Scientist: The target is a cyclophilin TM1367-like domain-containing protein from Nitrososphaerota.

Target sequence: MAGFPCTASESAMSAPVRLPVKVWVEGVGDYEAELIKFFAPATVTELARLLPIEGMAGLWDYAVYVETRVARGAEKPTDNVEPGDIVFWPPAGAIGFVFKKAKPYAQTVKVGRLYGDPAALAKTRAGARVRILKR

Starting nanobody, numbered sequentially along the chain: QVQLQESGGGSVQAGGSLRLSCVASGSTSSILTMDWYRQAPGKQRELVAGIRSSGITNYGDFVKGRFTISRDNAKNTVYLQMDSLKPEDTAVYYCAAVYWTSSGRLKVYWGHGTQVTVSS

A model of the two together, with the target as the first chain:
């Protein structure tokens, strides 16, 4: 049962929508983060609807990924990622946490930012538990 | 390791249809996704459609319902049905598979591509 989350004020229409989340990665720790609607409005809206997101880590050389059931293509895609980017990877419907600058094999969608030390994610083991929670 | 073989490309008039096939062989049980990408001369490679091992599909926005990806698990084959083709669909179409290695890392294998030419 939800409260009254859509009570808008006139000032809200001029500001970017940022949804604070907490990302926990087994064996690594917690991260403060945000999903950022301006980066990919439809993709971020669908991901936010699924919170909390829990799953097992998949690994690229540059990111930790968790599969979701989101079935979208590449909205406002980018060819490059930077440490601290939160991304959506369309083929697997996966939310990813970038720890190393890279050019992914295919179009990737920026959806947010991870704060703190993203380089620590490099020690994530495949199959580690990952949780993404609304704050 | 996974290997891919595309087929079904060719020339067709605008408004026509083609069906692309991508047969996966090797360690196919480790495949997470199979996707179609396309690349026209001078343009970046773009996602056309993908299908996950779960059966969930996704499409690039430009598809607008004209293409359908499907899979025959018994044959380890993914299809791309392309209808209402336009000259701007002219490109090399590539199949890609993302798979788990024994080390637990994801890797990608790209097919060699198949040419699709749509003439007005």
């Amino acid at each position: 049962m939800a409260g009254f989350p859509c009570t808008a004020s006139e000032s809200a229409m001029s500001a970017p929508v940022r949804l604070p989340v907490k990302v926990w990665v087994e064996g690594v720790g917690d991260y403060e983060a945000e999903l950022i609607k301006f980066f990919a409005p439809a993709t971020v809206t669908e991901l936010a609807r699924l919170l909390p997101i829990e799953g097992m880590a998949g690994l690229w050389d540059y990111a930790v990924y968790v599969e979701t059931r989101v079935a979208r293509g590449a909205e406002k895609p980018t060819d490059n990622v930077e440490p601290g980017d939160i991304v959506f990877w369309p083929p697997a419907g996966a939310i990813g946490f970038v720890f190393k600058k890279a050019k992914p094999y295919a179009q990737t969608v920026k959806v947010g930012r991870l704060y703190g030390d993203p380089a620590a994610l490099a020690k994530t083991r495949a199959g580690a538990r990952v949780r993404i929670l609304k704050r | 390791q996974v290997q891919l073989q595309e087929s079904g490309g060719g020339s067709v008039q605008a408004g026509g249809s083609l069906r692309l096939s991508c047969v996966a062989s090797g360690s196919t049980s480790s495949i997470l996704t199979m996707d179609w990408y396309r690349q026209a001369p001078g343009k970046q490679r773009e996602l056309v459609a993908g299908i996950r091992s779960s059966g969930i599909t996704n499409y690039g926005d430009f598809v607008k319902g004209r293409f359908t990806i499907s899979r025959d698990n018994a044959k380890n084959t993914v299809y791309l049905q392309m209808d209402s083709l336009k000259p701007e669909d002219t490109a090399v179409y590539y199949c890609a598979a993302v798979y788990w290695t024994s080390s637990g890392r994801l890797k990608v294998y790209w097919g060699h591509g198949t040419q699709v030419t749509v003439s007005s």

Colleague: Every structure and binding outcome here is computed, not measured.

Scientist: The first trial makes L32H in the binder's CDR1 and R52A in CDR2. L32 rests on the target's W89, while R52 lies against A92 and hydrogen-bonds to the backbone of T68, V70, P91 and A92. Does the pair help or hurt?

Colleague: It hurts predicted binding. H32 hydrogen-bonds to the target's E67 and the binder's K107 pairs with D61, but A52 makes no lasting contact. Losing arginine's hydrogen bonds is a plausible cause, though the replacements aren't separated.

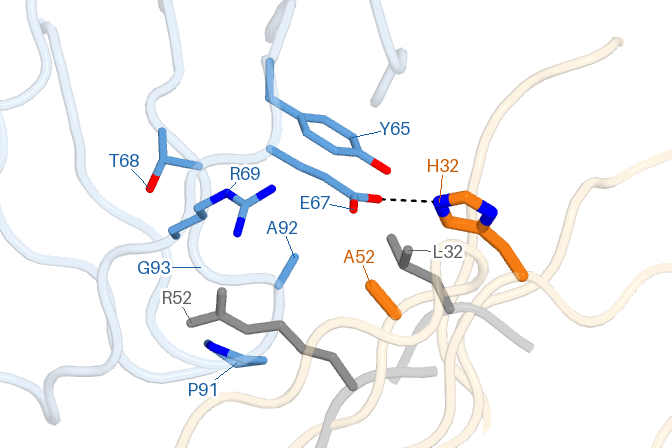
R52A and L32H near the target's E67, T68, P91 and A92, with old side chains gray, new ones orange and target residues blue. Each close-up shows one of several predicted models, with close polar atoms joined by dashes; the text counts only contacts that most of the models share.

Scientist: Next, R52Q comes with T33A, at a CDR1 threonine that sits against the target's P91 and A92. Tighter or looser than the running best?

Colleague: Much looser in the prediction, with no reliable placement on the target. Glutamine lacks arginine's reach and charge, and alanine offers less surface than threonine. Either could matter.

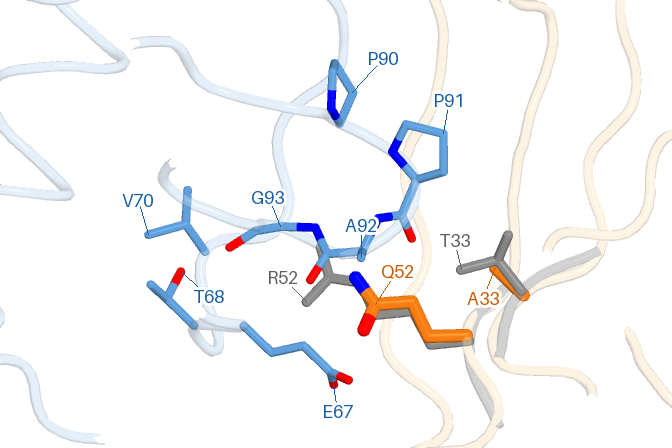
R52Q and T33A laid onto the earlier design's pose, near the target's T68, V70, P91 and A92.

Scientist: In CDR3, L106 packs against the target's W60 and W89 and bonds backbone to backbone with its L59. Does binding drop with L106D?

Colleague: Yes, it's predicted to drop. Aspartate keeps the backbone bond and W60 contact and hydrogen-bonds to the target's Y65, but both it and the binder's L32 lose W89. This aromatic patch probably prefers a nonpolar partner.

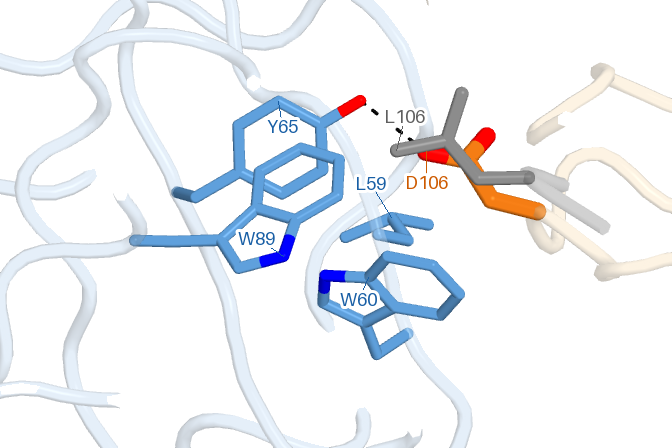
L106D beside the target's L59, W60, Y65 and W89.

Scientist: Now T33S, beside the target's P91 and A92, with I56R in CDR2, where isoleucine leans on the target's R69. An upgrade?

Colleague: No, a large predicted downgrade, without a dependable pose. Serine lacks threonine's methyl group, and the new arginine might repel R69, but the blame can't be assigned.

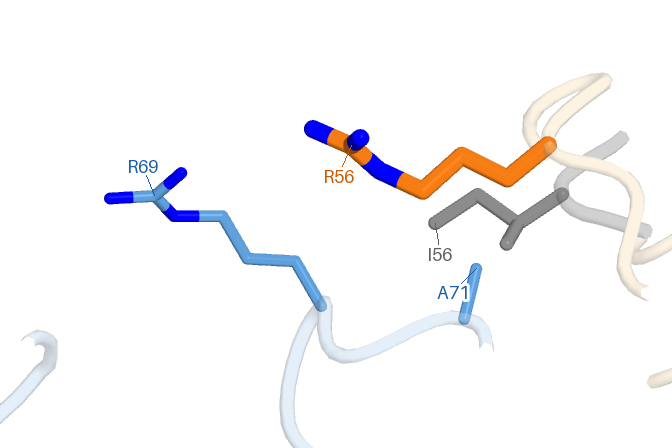
I56R near the target's R69 and A71.

Scientist: Take Y59H in CDR2 with R105K in CDR3. The binder's Y59 grazes the target's G73, and R105 bonds to W60's backbone and forms a salt bridge with D61. Help or harm?

Colleague: Neither, as modelled, so the starting design stays. H59 still only grazes G73. K105 loses the backbone bond but keeps the salt bridge, suggesting that the charge is what counts.

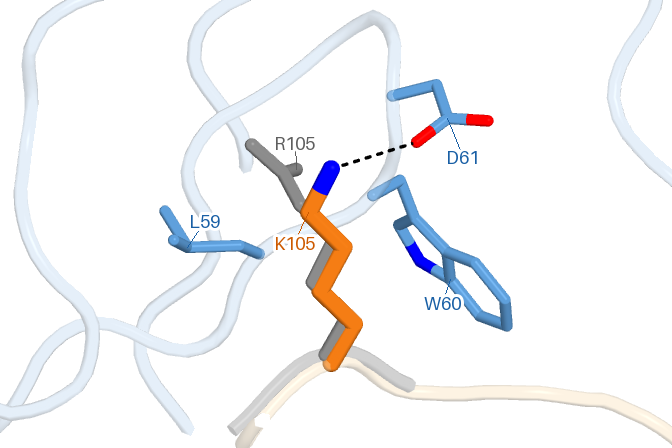
R105K beside the target's L59, W60 and D61.

Scientist: With Y59L alone, replacing that tyrosine at the edge of the target's G73, is binding tighter or looser?

Colleague: Predicted tighter, and this becomes the running best. Leucine hardly reaches G73 either. In the binder's framework, Y37 gains a hydrogen bond to the target's Y105, while L47 loses its backbone bond to Q107. The contacts don't clearly explain the gain.

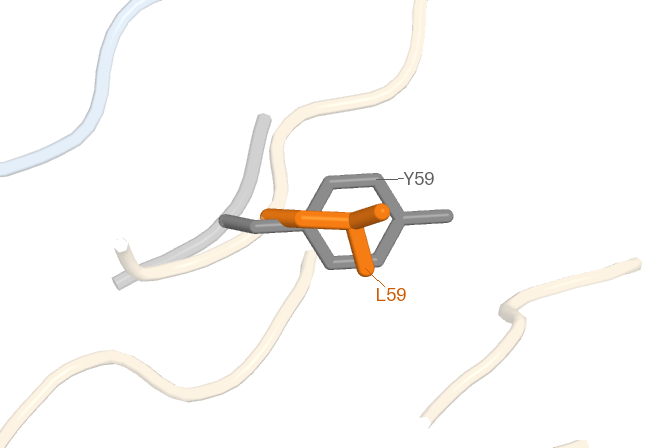
Y59L, with no target residue close enough to be drawn.

Scientist: T33D replaces the binder's threonine against the target's P91 and A92. Does binding fall?

Colleague: Yes, computed binding falls sharply, and no trustworthy pose emerges. Proline and alanine side chains offer nothing to offset a buried charge, which probably makes aspartate costly here.

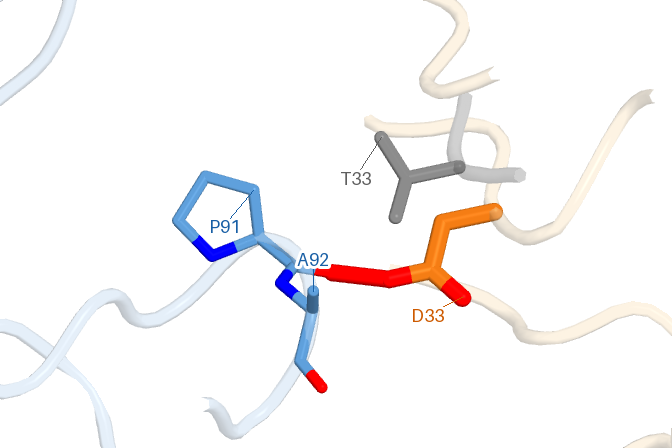
T33D beside the target's P91 and A92.

Scientist: Next are the binder's L59S, still at the fringe of G73, and G104L, at a CDR3 glycine that brushes the target's L59 and A126. Is that an upgrade?

Colleague: No, a predicted downgrade. S59 stays peripheral, L104 packs against A126 and the binder's L47 against P90, but R105 loses its salt bridge to D61. Replacing the flexible glycine may shift the loop, though serine could also contribute.

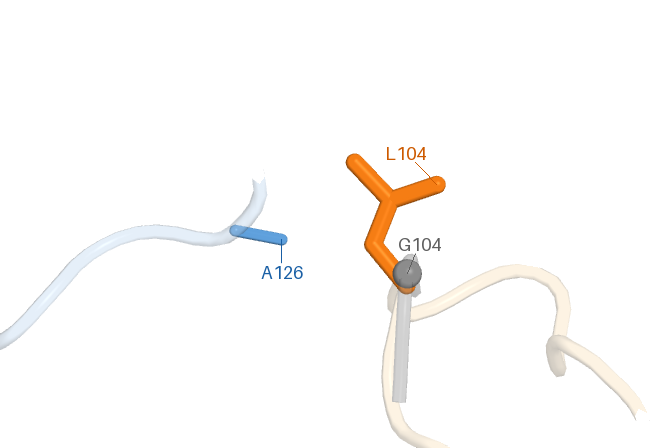
G104L beside the target's A126.

Scientist: Does I56Y help or hurt, where the binder's isoleucine rests on the target's R69?

Colleague: It hurts badly in the prediction. Tyrosine keeps that packing and adds a hydrogen bond to R69, yet the binder's Y37 loses its bond to Y105, and R52 its bond to P91's backbone. The larger ring may push the binder out of position.

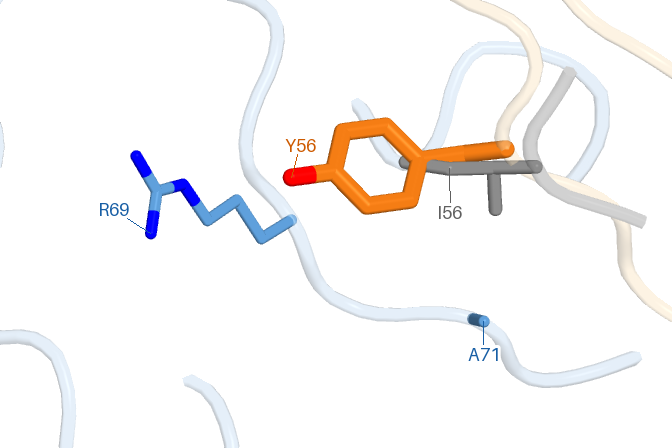
I56Y near the target's R69 and A71.

Scientist: V108 in CDR3 lies against the target's Y105. Does V108W bind more tightly or more loosely?

Colleague: Far more loosely, by the prediction, and its placement is uncertain. There is probably too little room for tryptophan's double ring.

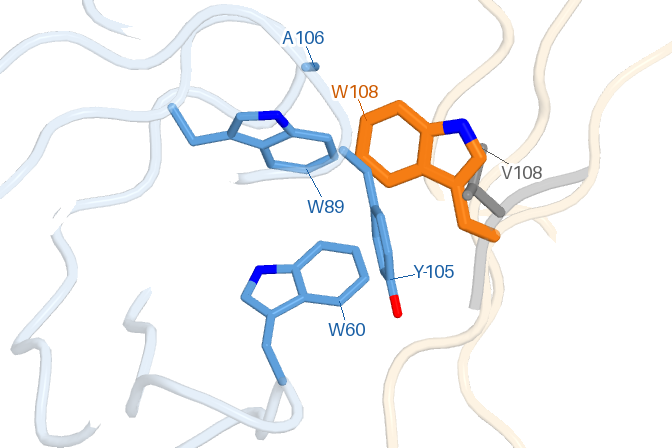
V108W among the target's W60, W89, Y105 and A106.

Scientist: T57 in CDR2 only skims the target's A71. Does binding drop with T57I?

Colleague: No, it's expected to hold steady, and the replacement isn't kept. Isoleucine skims A71 too, though the binder's N58 gains a hydrogen bond to P91's backbone. Swapping similarly branched side chains at the margin seems to matter little.

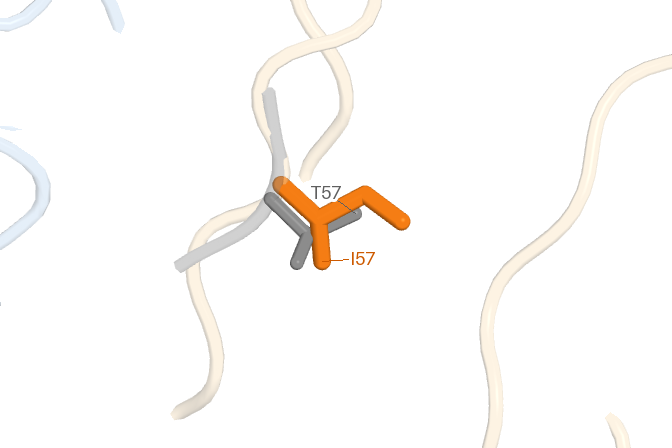
T57I, with no target residue near enough to be drawn.

Scientist: Back to the binder's L106, on the target's W60 and W89 and backbone-bonded to its L59. Is L106F an upgrade?

Colleague: Yes, a predicted upgrade, and it joins Y59L in the running best. Phenylalanine keeps those contacts and also packs against the target's G58 and L59. A broad nonpolar ring likely covers this patch more fully, consistent with aspartate's poorer result.

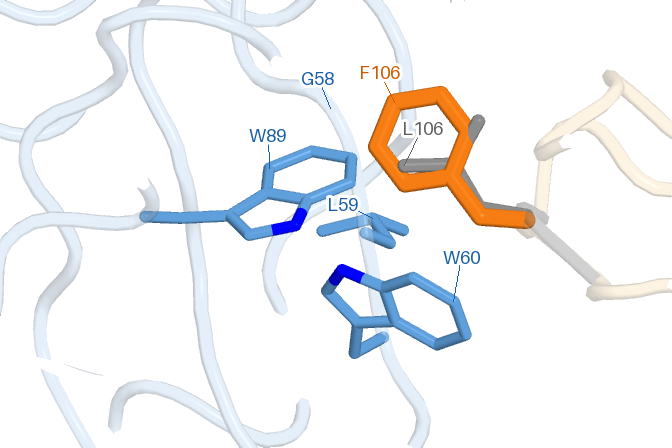
L106F against the target's G58, L59, W60 and W89.

Scientist: The binder's R105 now lies on the target's L59, bonds to W60's backbone and pairs with D61. Does R105S help or hurt?

Colleague: It hurts predicted binding greatly. Serine loses those interactions, barely reaching the target's L59. Together with the tolerated lysine, this suggests D61 needs a long, positively charged partner.

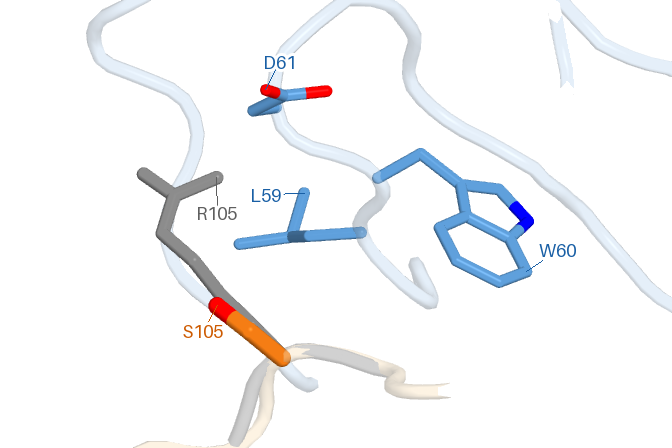
R105S near the target's L59, W60 and D61.

Scientist: Now N58T and L59F in CDR2. N58 packs on the target's R72 and hydrogen-bonds to P90's backbone, while the binder's L59 grazes G73. Tighter or looser?

Colleague: Tighter as modelled, and both are carried forward. T58 keeps R72 but lacks the P90 bond, F59 remains marginal, and the binder's L47 gains contact with P91. The binder may settle slightly differently, but neither replacement can be credited alone.

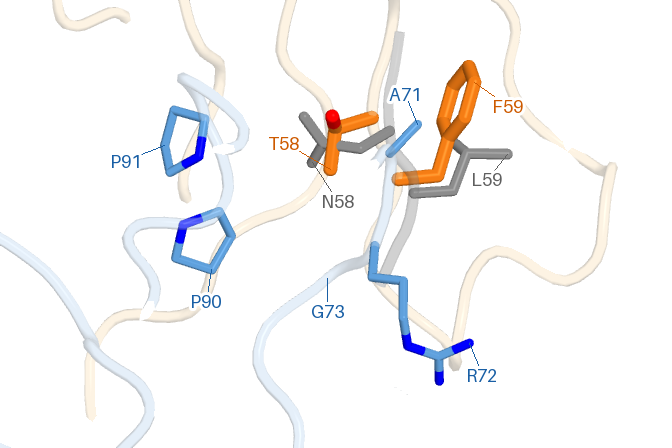
N58T and L59F near the target's R72, G73, P90 and P91.

Scientist: Then L32F and V108A, where the binder's leucine meets the target's W89 and its valine meets Y105. Does binding decline?

Colleague: No, it's predicted to climb, and this is the new running best. F32 spreads over E67, W89 and A92, while A108 still reaches Y105. The binder's R52 gains a salt bridge to E67, and T58 packs on P90 and bonds to its backbone. More coverage at one site and less bulk at the other may improve the fit, though their shares are unknown.

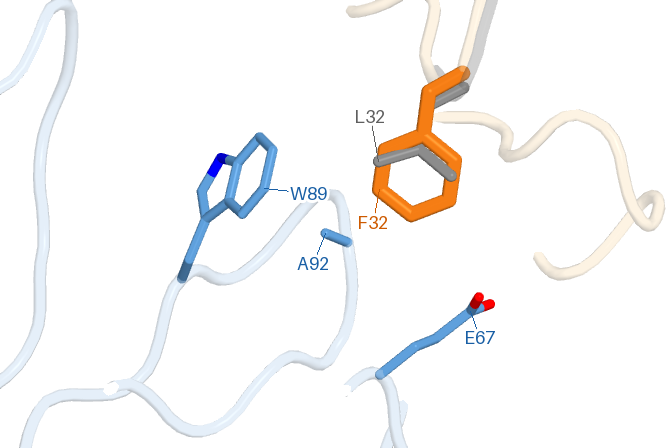
L32F against the target's E67, W89 and A92.

Scientist: Consider the binder's R52M with T58N. R52 holds the target's E67 and the backbone of T68, V70, P91 and A92, and T58 touches R72 and P90. An upgrade?

Colleague: No, a steep predicted downgrade, with no credible pose. Methionine is long but cannot supply arginine's charge or hydrogen bonds. Since earlier designs dock with N58, I suspect R52M, without proof.

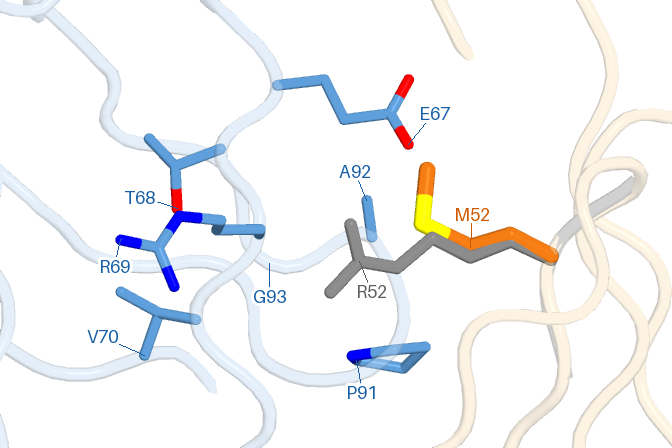
R52M laid onto the earlier design's pose, near the target's E67, T68, V70, P91 and A92.

Scientist: Next, T57P comes with A96Y in CDR3. The binder's T57 just brushes the target's A71, and A96 its Y105. Do they help or hurt?

Colleague: They hurt severely in the prediction. P57 stays marginal and Y96 packs on A106, but the binder's D35 loses its hydrogen bond to Y105, V98 its packing there, and R52 its bond to P91. Tyrosine may crowd Y105, or proline may distort CDR2.

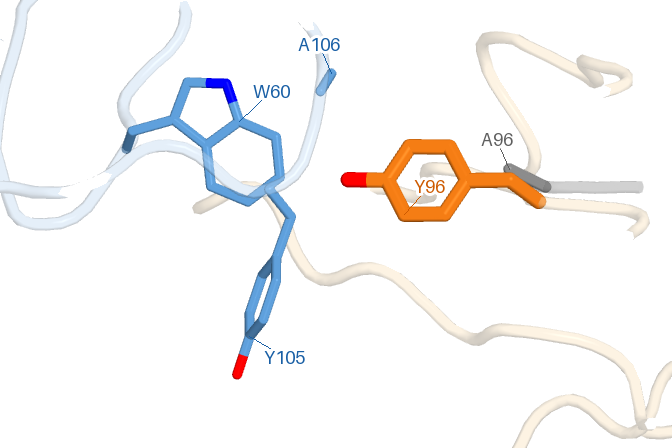
A96Y near the target's W60, Y105 and A106.

Scientist: R52T replaces the binder's arginine that holds E67 and the nearby backbone, and G104N the glycine skimming the target's L59 and A126. Tighter or looser?

Colleague: Much looser, as computed, and no pose can be trusted. Threonine is probably too short to replace arginine's bonds, and asparagine may constrain CDR3. Their effects can't be separated.

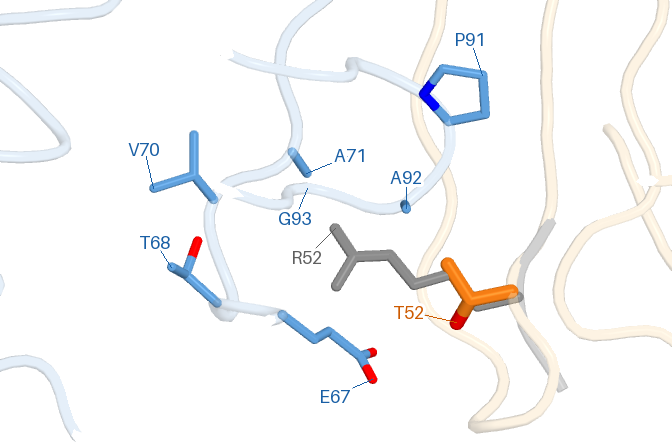
R52T laid onto the earlier design's pose, near the target's E67, T68, V70, P91 and A92.

Scientist: Which design is best overall?

Colleague: The one carrying L32F, N58T, Y59F, L106F and V108A. It is predicted to bind far better than the start, with a confidently modelled interface.

Final sequence: QVQLQESGGGSVQAGGSLRLSCVASGSTSSIFTMDWYRQAPGKQRELVAGIRSSGITTFGDFVKGRFTISRDNAKNTVYLQMDSLKPEDTAVYYCAAVYWTSSGRFKAYWGHGTQVTVSS

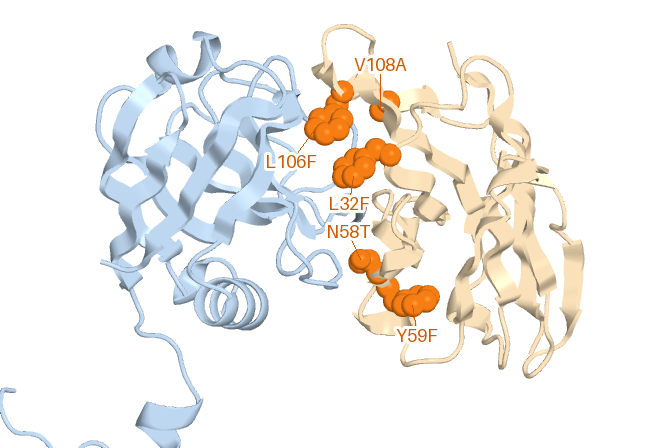
The final complex, with the target pale blue, the binder pale orange and side chains differing from the start as orange spheres.

Scientist: So what does this target want from a binder?

Colleague: The predictions favor nonpolar cover for the target's W60 and W89, from the binder's F106, V98 and probably F32. They favor arginine at binder position 52, facing E67 and the surrounding backbone, although every replacement there comes with another change. Position 105 needs a positive charge for the target's D61.

Elsewhere they favor compact binder residues: threonine at 33 against P91 and A92, isoleucine at 56 against R69, and alanine or valine at 108 against Y105. The binder's D35 and framework W110 also hold Y105, and T58 meets R72 and P90. A nonpolar residue seems to suit binder position 59, for unclear reasons.

They disfavor aspartate at binder positions 33 and 106, large rings at 56 and 108, and, less certainly, bulk at 96 or losing G104. A new contact counts for little when established ones are lost.